Engineer: The target is the flagellar protein FliT from Fodinibius, possibly just one domain of it: MESLVYHLREMIKINTEMLVKLHKDDISVEYLREAFDNRGMHVQKVNEIVPTMDKEALSDEESASLKKLFDKFNRQGEKIQKTLDEVTQQSQDKLTDAVQRRKAEDGYRVLK

The starting design is an antibody Fv, with heavy (HC) and light (LC) chains each numbered sequentially: VH: EVQLVESGGGLVQPGGSLRLSCAASGFKFNDDEMHWVRQAPGKGLEWVASIDPLVGDTSYADSVKGRFTISADTSKNTAYLQMNSLRAEDTAVYYCARVDYGSLNDYTFQDAMDYWGQGTLVTVSS VL: DIQMTQSPSSLSASVGDRVTITCRASQSIASELAWYQQKPGKAPKLLIYSASTLQSGVPSRFSGSRSGTDFTLTISSLQPEDFATYYCQQDLPVPYTFGQGTKVEIK

Here is the predicted structure of the unmutated complex.
């Protein structure tokens, strides 16, 4: 139980930092890869611990707090995924716009 | 009944310190995020700091980093904002507010500040 | 930081009018935007979260919408109790940021 709470807290802290950094001009693919790898190690530990837990030994307060930790992690994951999807969409839109502008500039050079 | 009550505001000289309290009732504080938001006279809202007692994470606006410290005492159901090195531009009404993740419903998450205290006035003046 | 640019800064309207307030994020915030109402001397009150979801107890004349980084609060038929200042706020990453506010005044 102490180990489970530790890993869940670390996962949430990693997600919190990702959410902040995804909106900075200097976000790197290397940072994101490392963040997902680090989070994944903790997720793997959680997946090893949960099946071995005696859930009936948890107090109502302990059970509620664990649910809140999982809920927070999952909500952050949803936010991160939506942010990544929109960053990808904006990058595709910017690429399309740049191609269209380059074609217009090439057209002007040809005519002139 | 969910209630948040701020206290600890007052008049302080520049460079001074104050500690604000936000006492919560009607919910367990240790499961919810607590936020401080301030409003200078005649101005808009500015987010200041947050704490998640569940995880122990804290976050600060750039304008207060290194000067303000948010903390929580879950046994007293109270959040605190320690304000050091106060400046005239820190003059504001300080609100505390709650964010409750929708733990009972996996399909409904709510990250907004649904309950606010009445505010406490901090005046920083020579 | 994500800047939230709110417009107009003030407007005058009559009871029964349809009122529209806009808020633009400086970059994508998905649908992670809340709207608050504040009356003089009172704390803000949550109206809408997740861009378009009405908070419990908020009248159905309030609605929110999103188009890209542009967000809109609409009051379909303004009531006397709706004269207030309205704020948008992004709540995707910290630091959370508010728009500058829109004061809705009686004409």
């Amino acid at each position: 139980m102490e180990s489970l709470v530790y890993h869940l807290r670390e996962m949430i802290k990693i997600n919190t930092e990702m959410l902040v950094k995804l909106h900075k001009d200097d976000i790197s693919v290397e940072y994101l890869r490392e963040a997902f790898d680090n989070r994944g190690m903790h997720v793997q530990k959680v997946n090893e611990i949960v099946p071995t837990m005696d859930k009936e030994a948890l107090s109502d307060e302990e059970s509620a707090s664990l649910k809140k930790l999982f809920d927070k992690f999952n909500r952050q994951g949803e936010k991160i995924q939506k942010t990544l999807d929109e960053v990808t969409q904006q990058s595709q839109d910017k690429l399309t716009d740049a191609v269209q502008r380059r074609k217009a500039e090439d057209g002007y050079r040809v005519l002139k | 009944e969910v209630q948040l009550v701020e206290s600890g505001g007052g008049l302080v000289q520049p460079g001074g310190s104050l500690r604000l309290s936000c006492a919560a009732s009607g919910f367990k504080f240790n499961d919810d995020e607590m936020h401080w938001v301030r409003q200078a006279p005649g101005k808009g809202l500015e987010w200041v700091a947050s704490i998640d007692p569940l995880v122990g994470d804290t976050s600060y606006a750039d304008s207060v980093k290194g000067r303000f410290t948010i903390s929580a005492d879950t046994s007293k159901n109270t959040a605190y904002l320690q304000m050091n090195s106060l400046r005239a531009e820190d003059t504001a009404v300080y609100y505390c507010a709650r964010v409750d993740y929708g733990s009972l419903n996996d399909y409904t998450f709510q990250d907004a500040m649904d309950y606010w205290g009445q505010g406490t006035l901090v005046t920083v003046s020579s | 930081d994500i800047q939230m640019t709110q417009s107009p800064s003030s407007l005058s309207a009559s009871v029964g009018d349809r009122v529209t307030i806009t808020c633009r994020a400086s970059q994508s915030i998905a649908s992670e935007l809340a709207w608050y109402q504040q009356k003089p001397g009172k704390a803000p009150k949550l109206l809408i979260y997740s861009a378009s979801t009405l908070q419990s107890g908020v009248p159905s004349r309030f609605s929110g919408s999103r188009s890209g980084t542009d967000f809109t609060l609409t009051i379909s038929s303004l009531q006397p109790e709706d004269f207030a200042t309205y704020y948008c706020q992004q709540d995707l990453p910290v630091p959370y940021t508010f728009g500058q506010g829109t004061k809705v005044e009686i004409k």

Where does it sit?

Analyst: On a helical surface rich in lysine and arginine. Acidic HC residues pair with target K68, K72, R75 and K79, while HC L54 and V55 rest against a patch that includes target I12 and L69. The LC gathers around target H23 and reaches across to target K79 and E86. All structures and effects here are computed by comparing modelled interfaces, and none is measured.

Engineer: The first trial is HC D31→F, in CDR-H1. What happens?

Analyst: The variant is a far poorer predicted binder. The aspartate lies against target K68, whereas with phenylalanine no reliable pose emerges. A bulky ring may fit badly where a small acid complements the lysine.

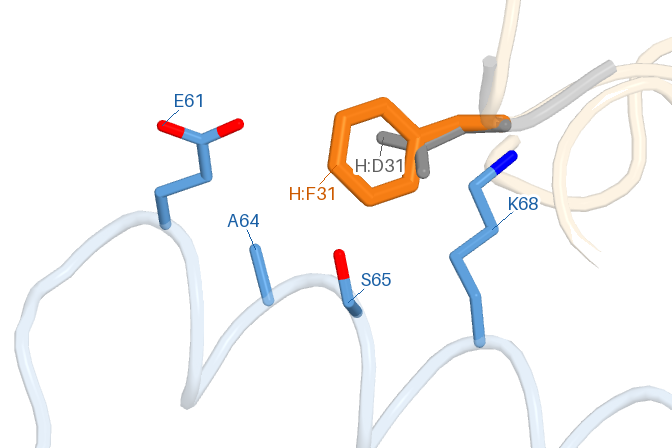
HC D31→F overlaid on the earlier pose near target E61, S65 and K68, with the old side chain gray, the new one orange and target residues blue. In every panel, a dashed line is a polar contact in that particular model; only those that persist from model to model count as bonds in the text.

Engineer: What about HC F109→S, in CDR-H3?

Analyst: It is predicted to be harmless, with no real gain. Phenylalanine rests on target D71 and R75. Serine gives up the former but still touches the arginine and hydrogen-bonds to it, so a polar contact seems able to stand in for the ring. The starting design stays.

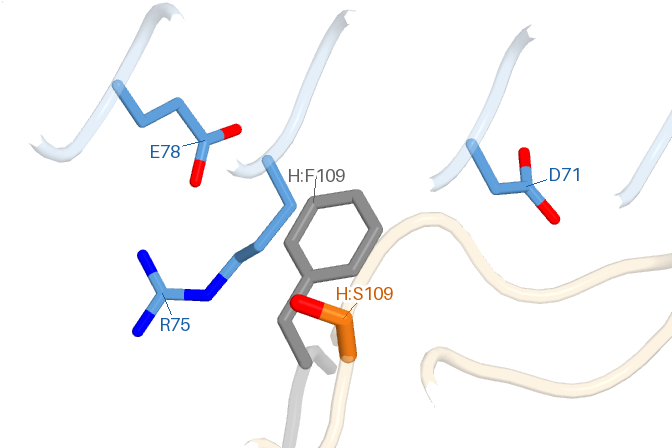
HC F109→S with target D71, R75 and E78.

Engineer: And HC E33→L, in CDR-H1?

Analyst: That mutation is predicted to be harmful. Glutamate forms a salt bridge with target K72, while leucine finds no lasting partner. Nearby, HC D31 gains a bridge to target K68 as HC D32 and D100 lose theirs, and HC Y101 trades packing on target K72 for a hydrogen bond. The reshuffle apparently cannot make up for the missing charge.

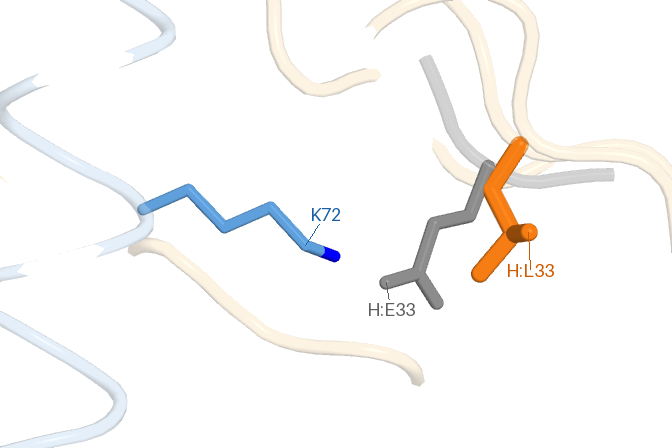
HC E33→L with target K72.

Engineer: How does LC S50→N, in CDR-L2, fare?

Analyst: Predicted binding is essentially unchanged. Serine only grazes target R75, and the longer asparagine reaches it with a hydrogen bond. An added bond need not pay, perhaps because it replaces one to water. The mutation is not kept.

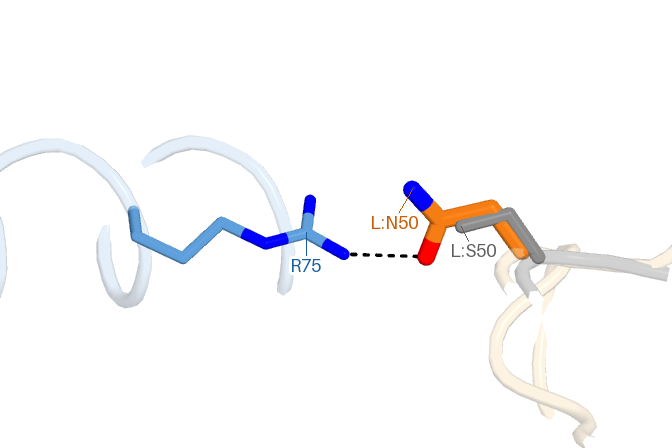
LC S50→N with target R75.

Engineer: Next is LC P93→V, in CDR-L3.

Analyst: This is predicted to be neutral. Proline leans on target H23, and valine extends that contact to target L19 and V20. LC A30 and E32 also pick up target K82, and the LC L92 backbone bonds to target K79. The contacts do not explain why this brings no benefit.

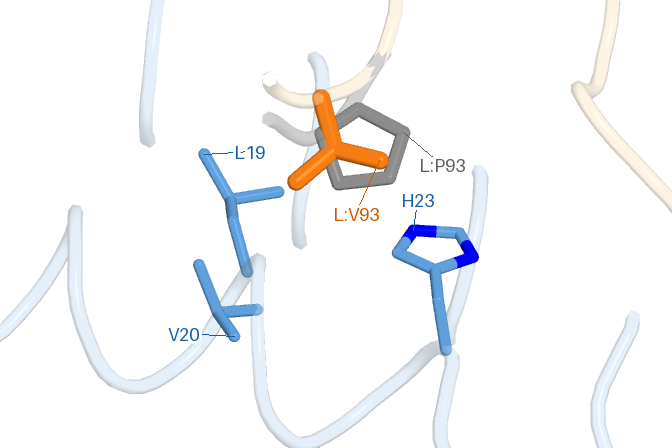
LC P93→V with target L19, V20 and H23.

Engineer: And LC P93→G, at the same spot?

Analyst: It is neither a better nor a poorer predicted binder. Glycine replaces the packing on target H23 with a backbone hydrogen bond. LC L92 shifts from target H23 to L19, and LC Q27 moves its bond to the backbone of target L22. The loop seems able to settle in several comparable ways. The starting design is still the best design so far.

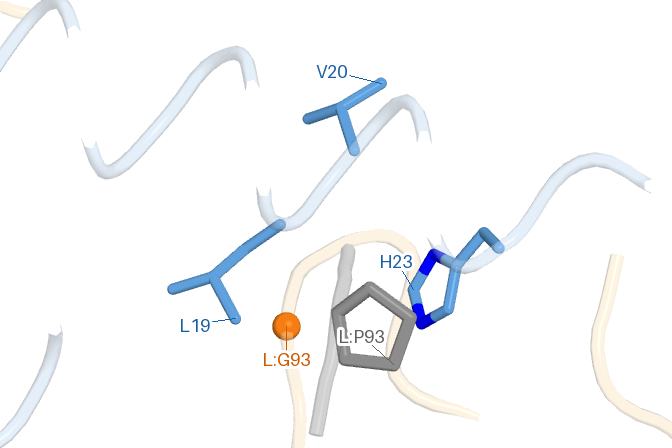
LC P93→G with target L19, V20 and H23.

Engineer: What does HC Y101→E do in CDR-H3?

Analyst: It is predicted to be very harmful. Tyrosine lies against target K72 and R75, so an acid might look suitable, yet the variant has no dependable pose. The contacts give no explanation, though another negative charge may be unwelcome so close to the HC's existing acids.

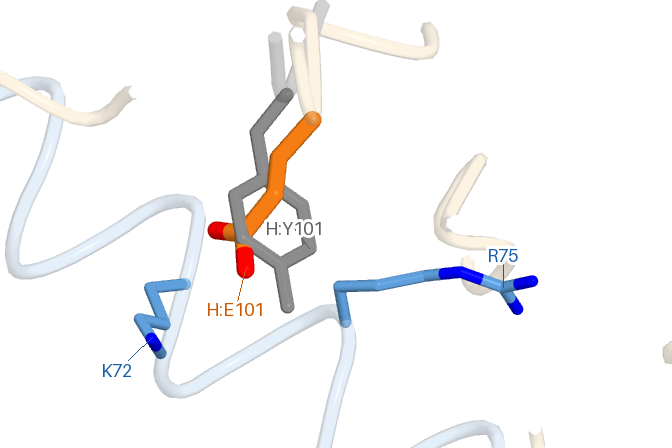
HC Y101→E overlaid on the earlier pose beside target K72 and R75.

Engineer: Then HC L54→Q, in CDR-H2?

Analyst: The result is a much poorer predicted binder. Leucine nestles against target K68 and L69 while its backbone hydrogen-bonds to target R9. With glutamine, the placement of the antibody becomes uncertain. A polar amide is probably a poor partner for a leucine and the hydrocarbon stem of a lysine.

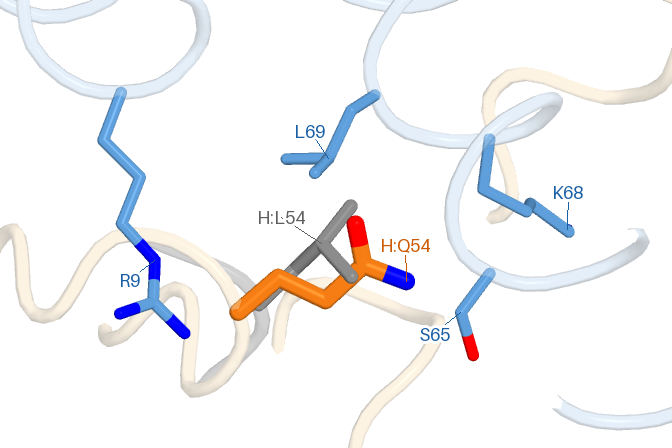
HC L54→Q with target R9, S65, K68 and L69.

Engineer: How about LC A30→V, in CDR-L1?

Analyst: That gives a better predicted binder. Alanine only brushes target K82 and E86, whereas valine packs against both. Its extra methyl groups plausibly fill a gap beside the carbon portions of those charged side chains. This becomes the best design so far, and the mutation is carried forward.

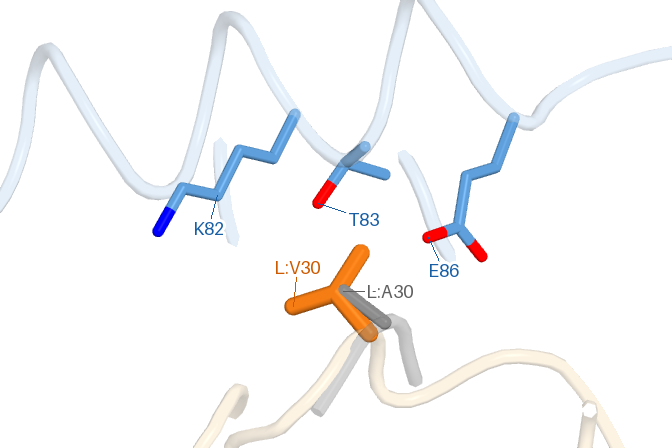
LC A30→V with target K82, T83 and E86.

Engineer: From there, what does LC V30→P do?

Analyst: The prediction is that it is strongly harmful. Valine's packing on target K82 and E86 dwindles to glancing contacts. LC E32 exchanges its salt bridge with target R75 for one with K82, and HC V55 loses target K13. Proline is similar in size to valine, but it constrains the backbone and may hold the loop unfavorably. Valine stays.

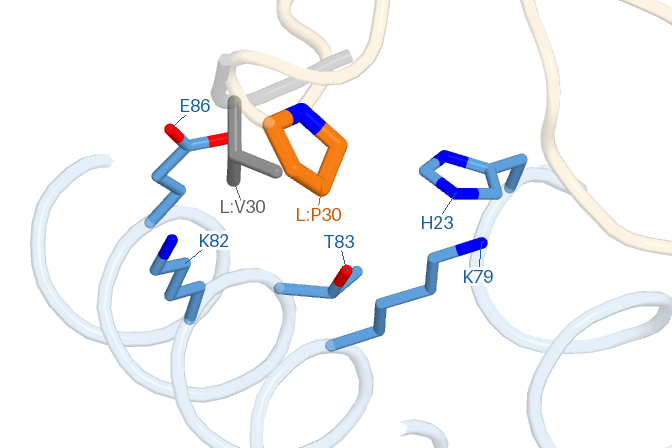
LC V30→P with target H23, K79, K82, T83 and E86.

Engineer: What comes of HC D111→K, in CDR-H3?

Analyst: Predicted binding is far poorer. Aspartate bridges target R75 and K79, and with lysine no trustworthy pose remains. Reversing the charge removes that attraction and probably adds repulsion from the same residues.

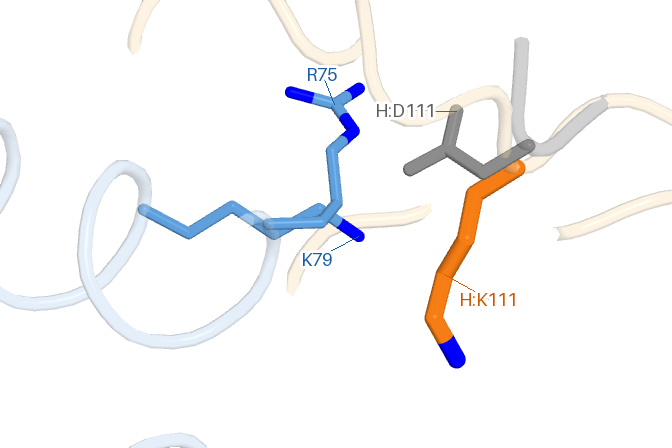
HC D111→K overlaid on the earlier pose beside target R75 and K79.

Engineer: And LC E32→D, in CDR-L1?

Analyst: This one is a poorer predicted binder. Glutamate forms a salt bridge with target R75 and lies along K79. Aspartate, one carbon shorter, keeps the packing but pairs with K79 instead, and HC D31 loses a hydrogen bond to target S65. Reach may matter as well as charge, although the contacts do not settle the cause.

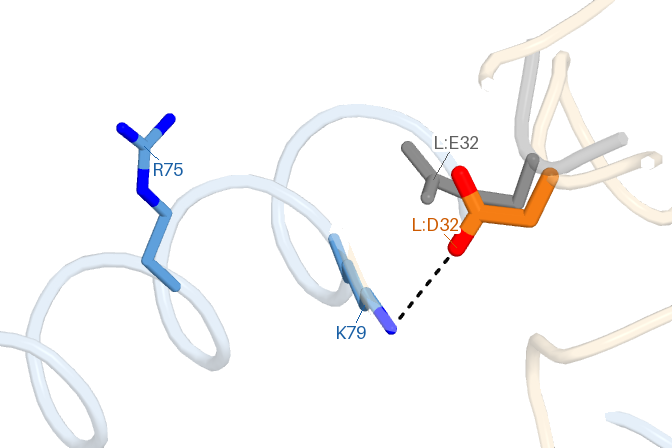
LC E32→D with target R75 and K79.

Engineer: Back in CDR-H3, what about HC Y101→L?

Analyst: It is predicted to be harmless, and no more than that. In the best design so far, tyrosine packs against target K72, and leucine does the same. The aromatic ring and its hydroxyl appear dispensable, but leucine is not adopted.

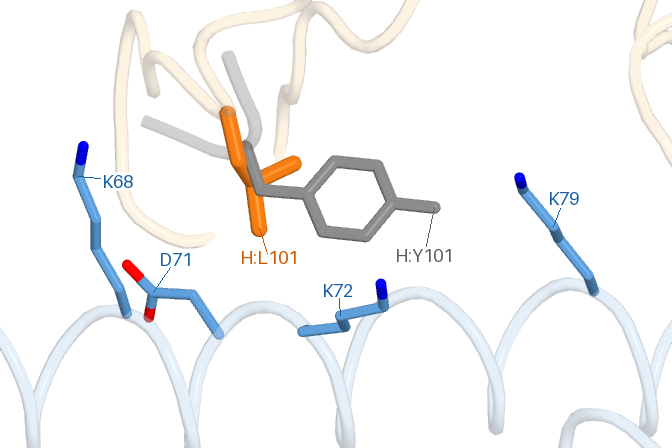
HC Y101→L with target K68, D71, K72 and K79.

Engineer: And HC Y101→Q?

Analyst: Glutamine is predicted to be helpful. Packing on target K72 gives way to a hydrogen bond with it. HC D31 takes over the salt bridge to target K68 from HC D32, the HC P53 backbone bonds to target R9, and LC E32 loses its bridge to target R75. Taken with the other residues tried here, this suggests that the position prefers an uncharged side chain, ideally one that can bond to the lysine. It joins LC V30 in the best design so far.

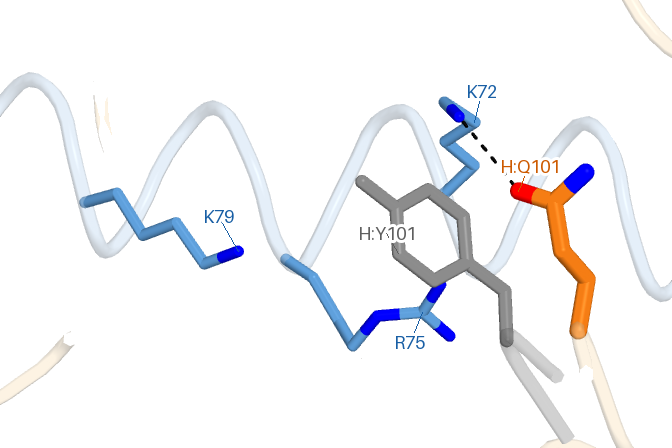
HC Y101→Q with target K72, R75 and K79.

Engineer: What happens with LC E32→F?

Analyst: The variant is a far poorer predicted binder. Glutamate now both packs and forms a salt bridge with target K79, whereas phenylalanine holds no stable contact. The pose shifts, costing the HC P53 bond to target R9, the HC L54 contact with target L69 and the LC S28 backbone bond to target H23. Lost charge and added bulk may both contribute. Glutamate stays.

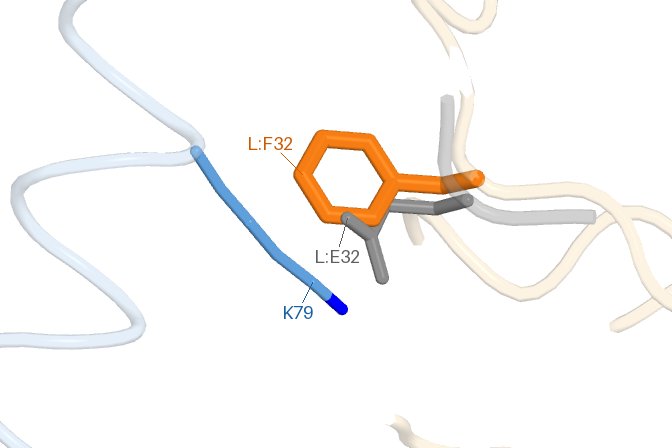
LC E32→F with target K79.

Engineer: Which design is best overall?

Analyst: It is LC A30→V + HC Y101→Q, a far better predicted binder than the start, with an interface modelled at moderate confidence: VH: EVQLVESGGGLVQPGGSLRLSCAASGFKFNDDEMHWVRQAPGKGLEWVASIDPLVGDTSYADSVKGRFTISADTSKNTAYLQMNSLRAEDTAVYYCARVDQGSLNDYTFQDAMDYWGQGTLVTVSS VL: DIQMTQSPSSLSASVGDRVTITCRASQSIVSELAWYQQKPGKAPKLLIYSASTLQSGVPSRFSGSRSGTDFTLTISSLQPEDFATYYCQQDLPVPYTFGQGTKVEIK

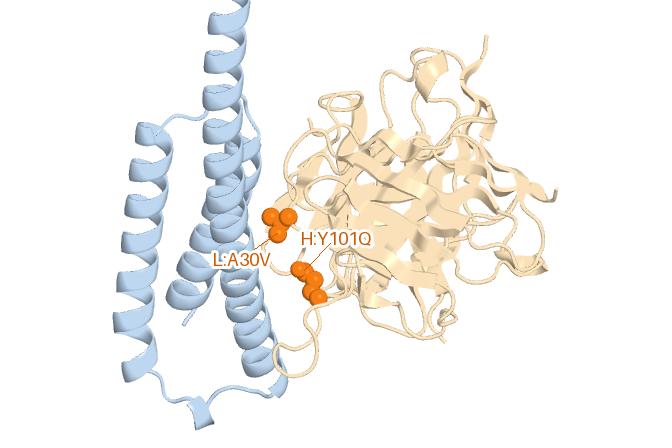
The whole final complex, with the target pale blue, the binder pale orange and side chains that differ from the start as orange spheres.

Engineer: So what does this target want from a binder?

Analyst: The predictions favor acids facing its lysines: HC D31 at target K68, HC E33 and the untested HC D52 at target K72, and HC D111 and LC E32 at target K79, with glutamate preferred to aspartate at LC 32. They also favor nonpolar packing from HC L54 against target K68 and L69, and from LC V30 against target K82. At HC 101, a neutral amide bonding to target K72 does best. HC 109, LC 50 and LC 93 tolerate the changes tried, without gain.

The predictions argue against replacing the tested acids with hydrophobic or positive side chains, and against glutamine at HC 54 or proline at LC 30. They also disfavor glutamate at HC 101, so even on this basic surface, negative charge seems useful only in the right places.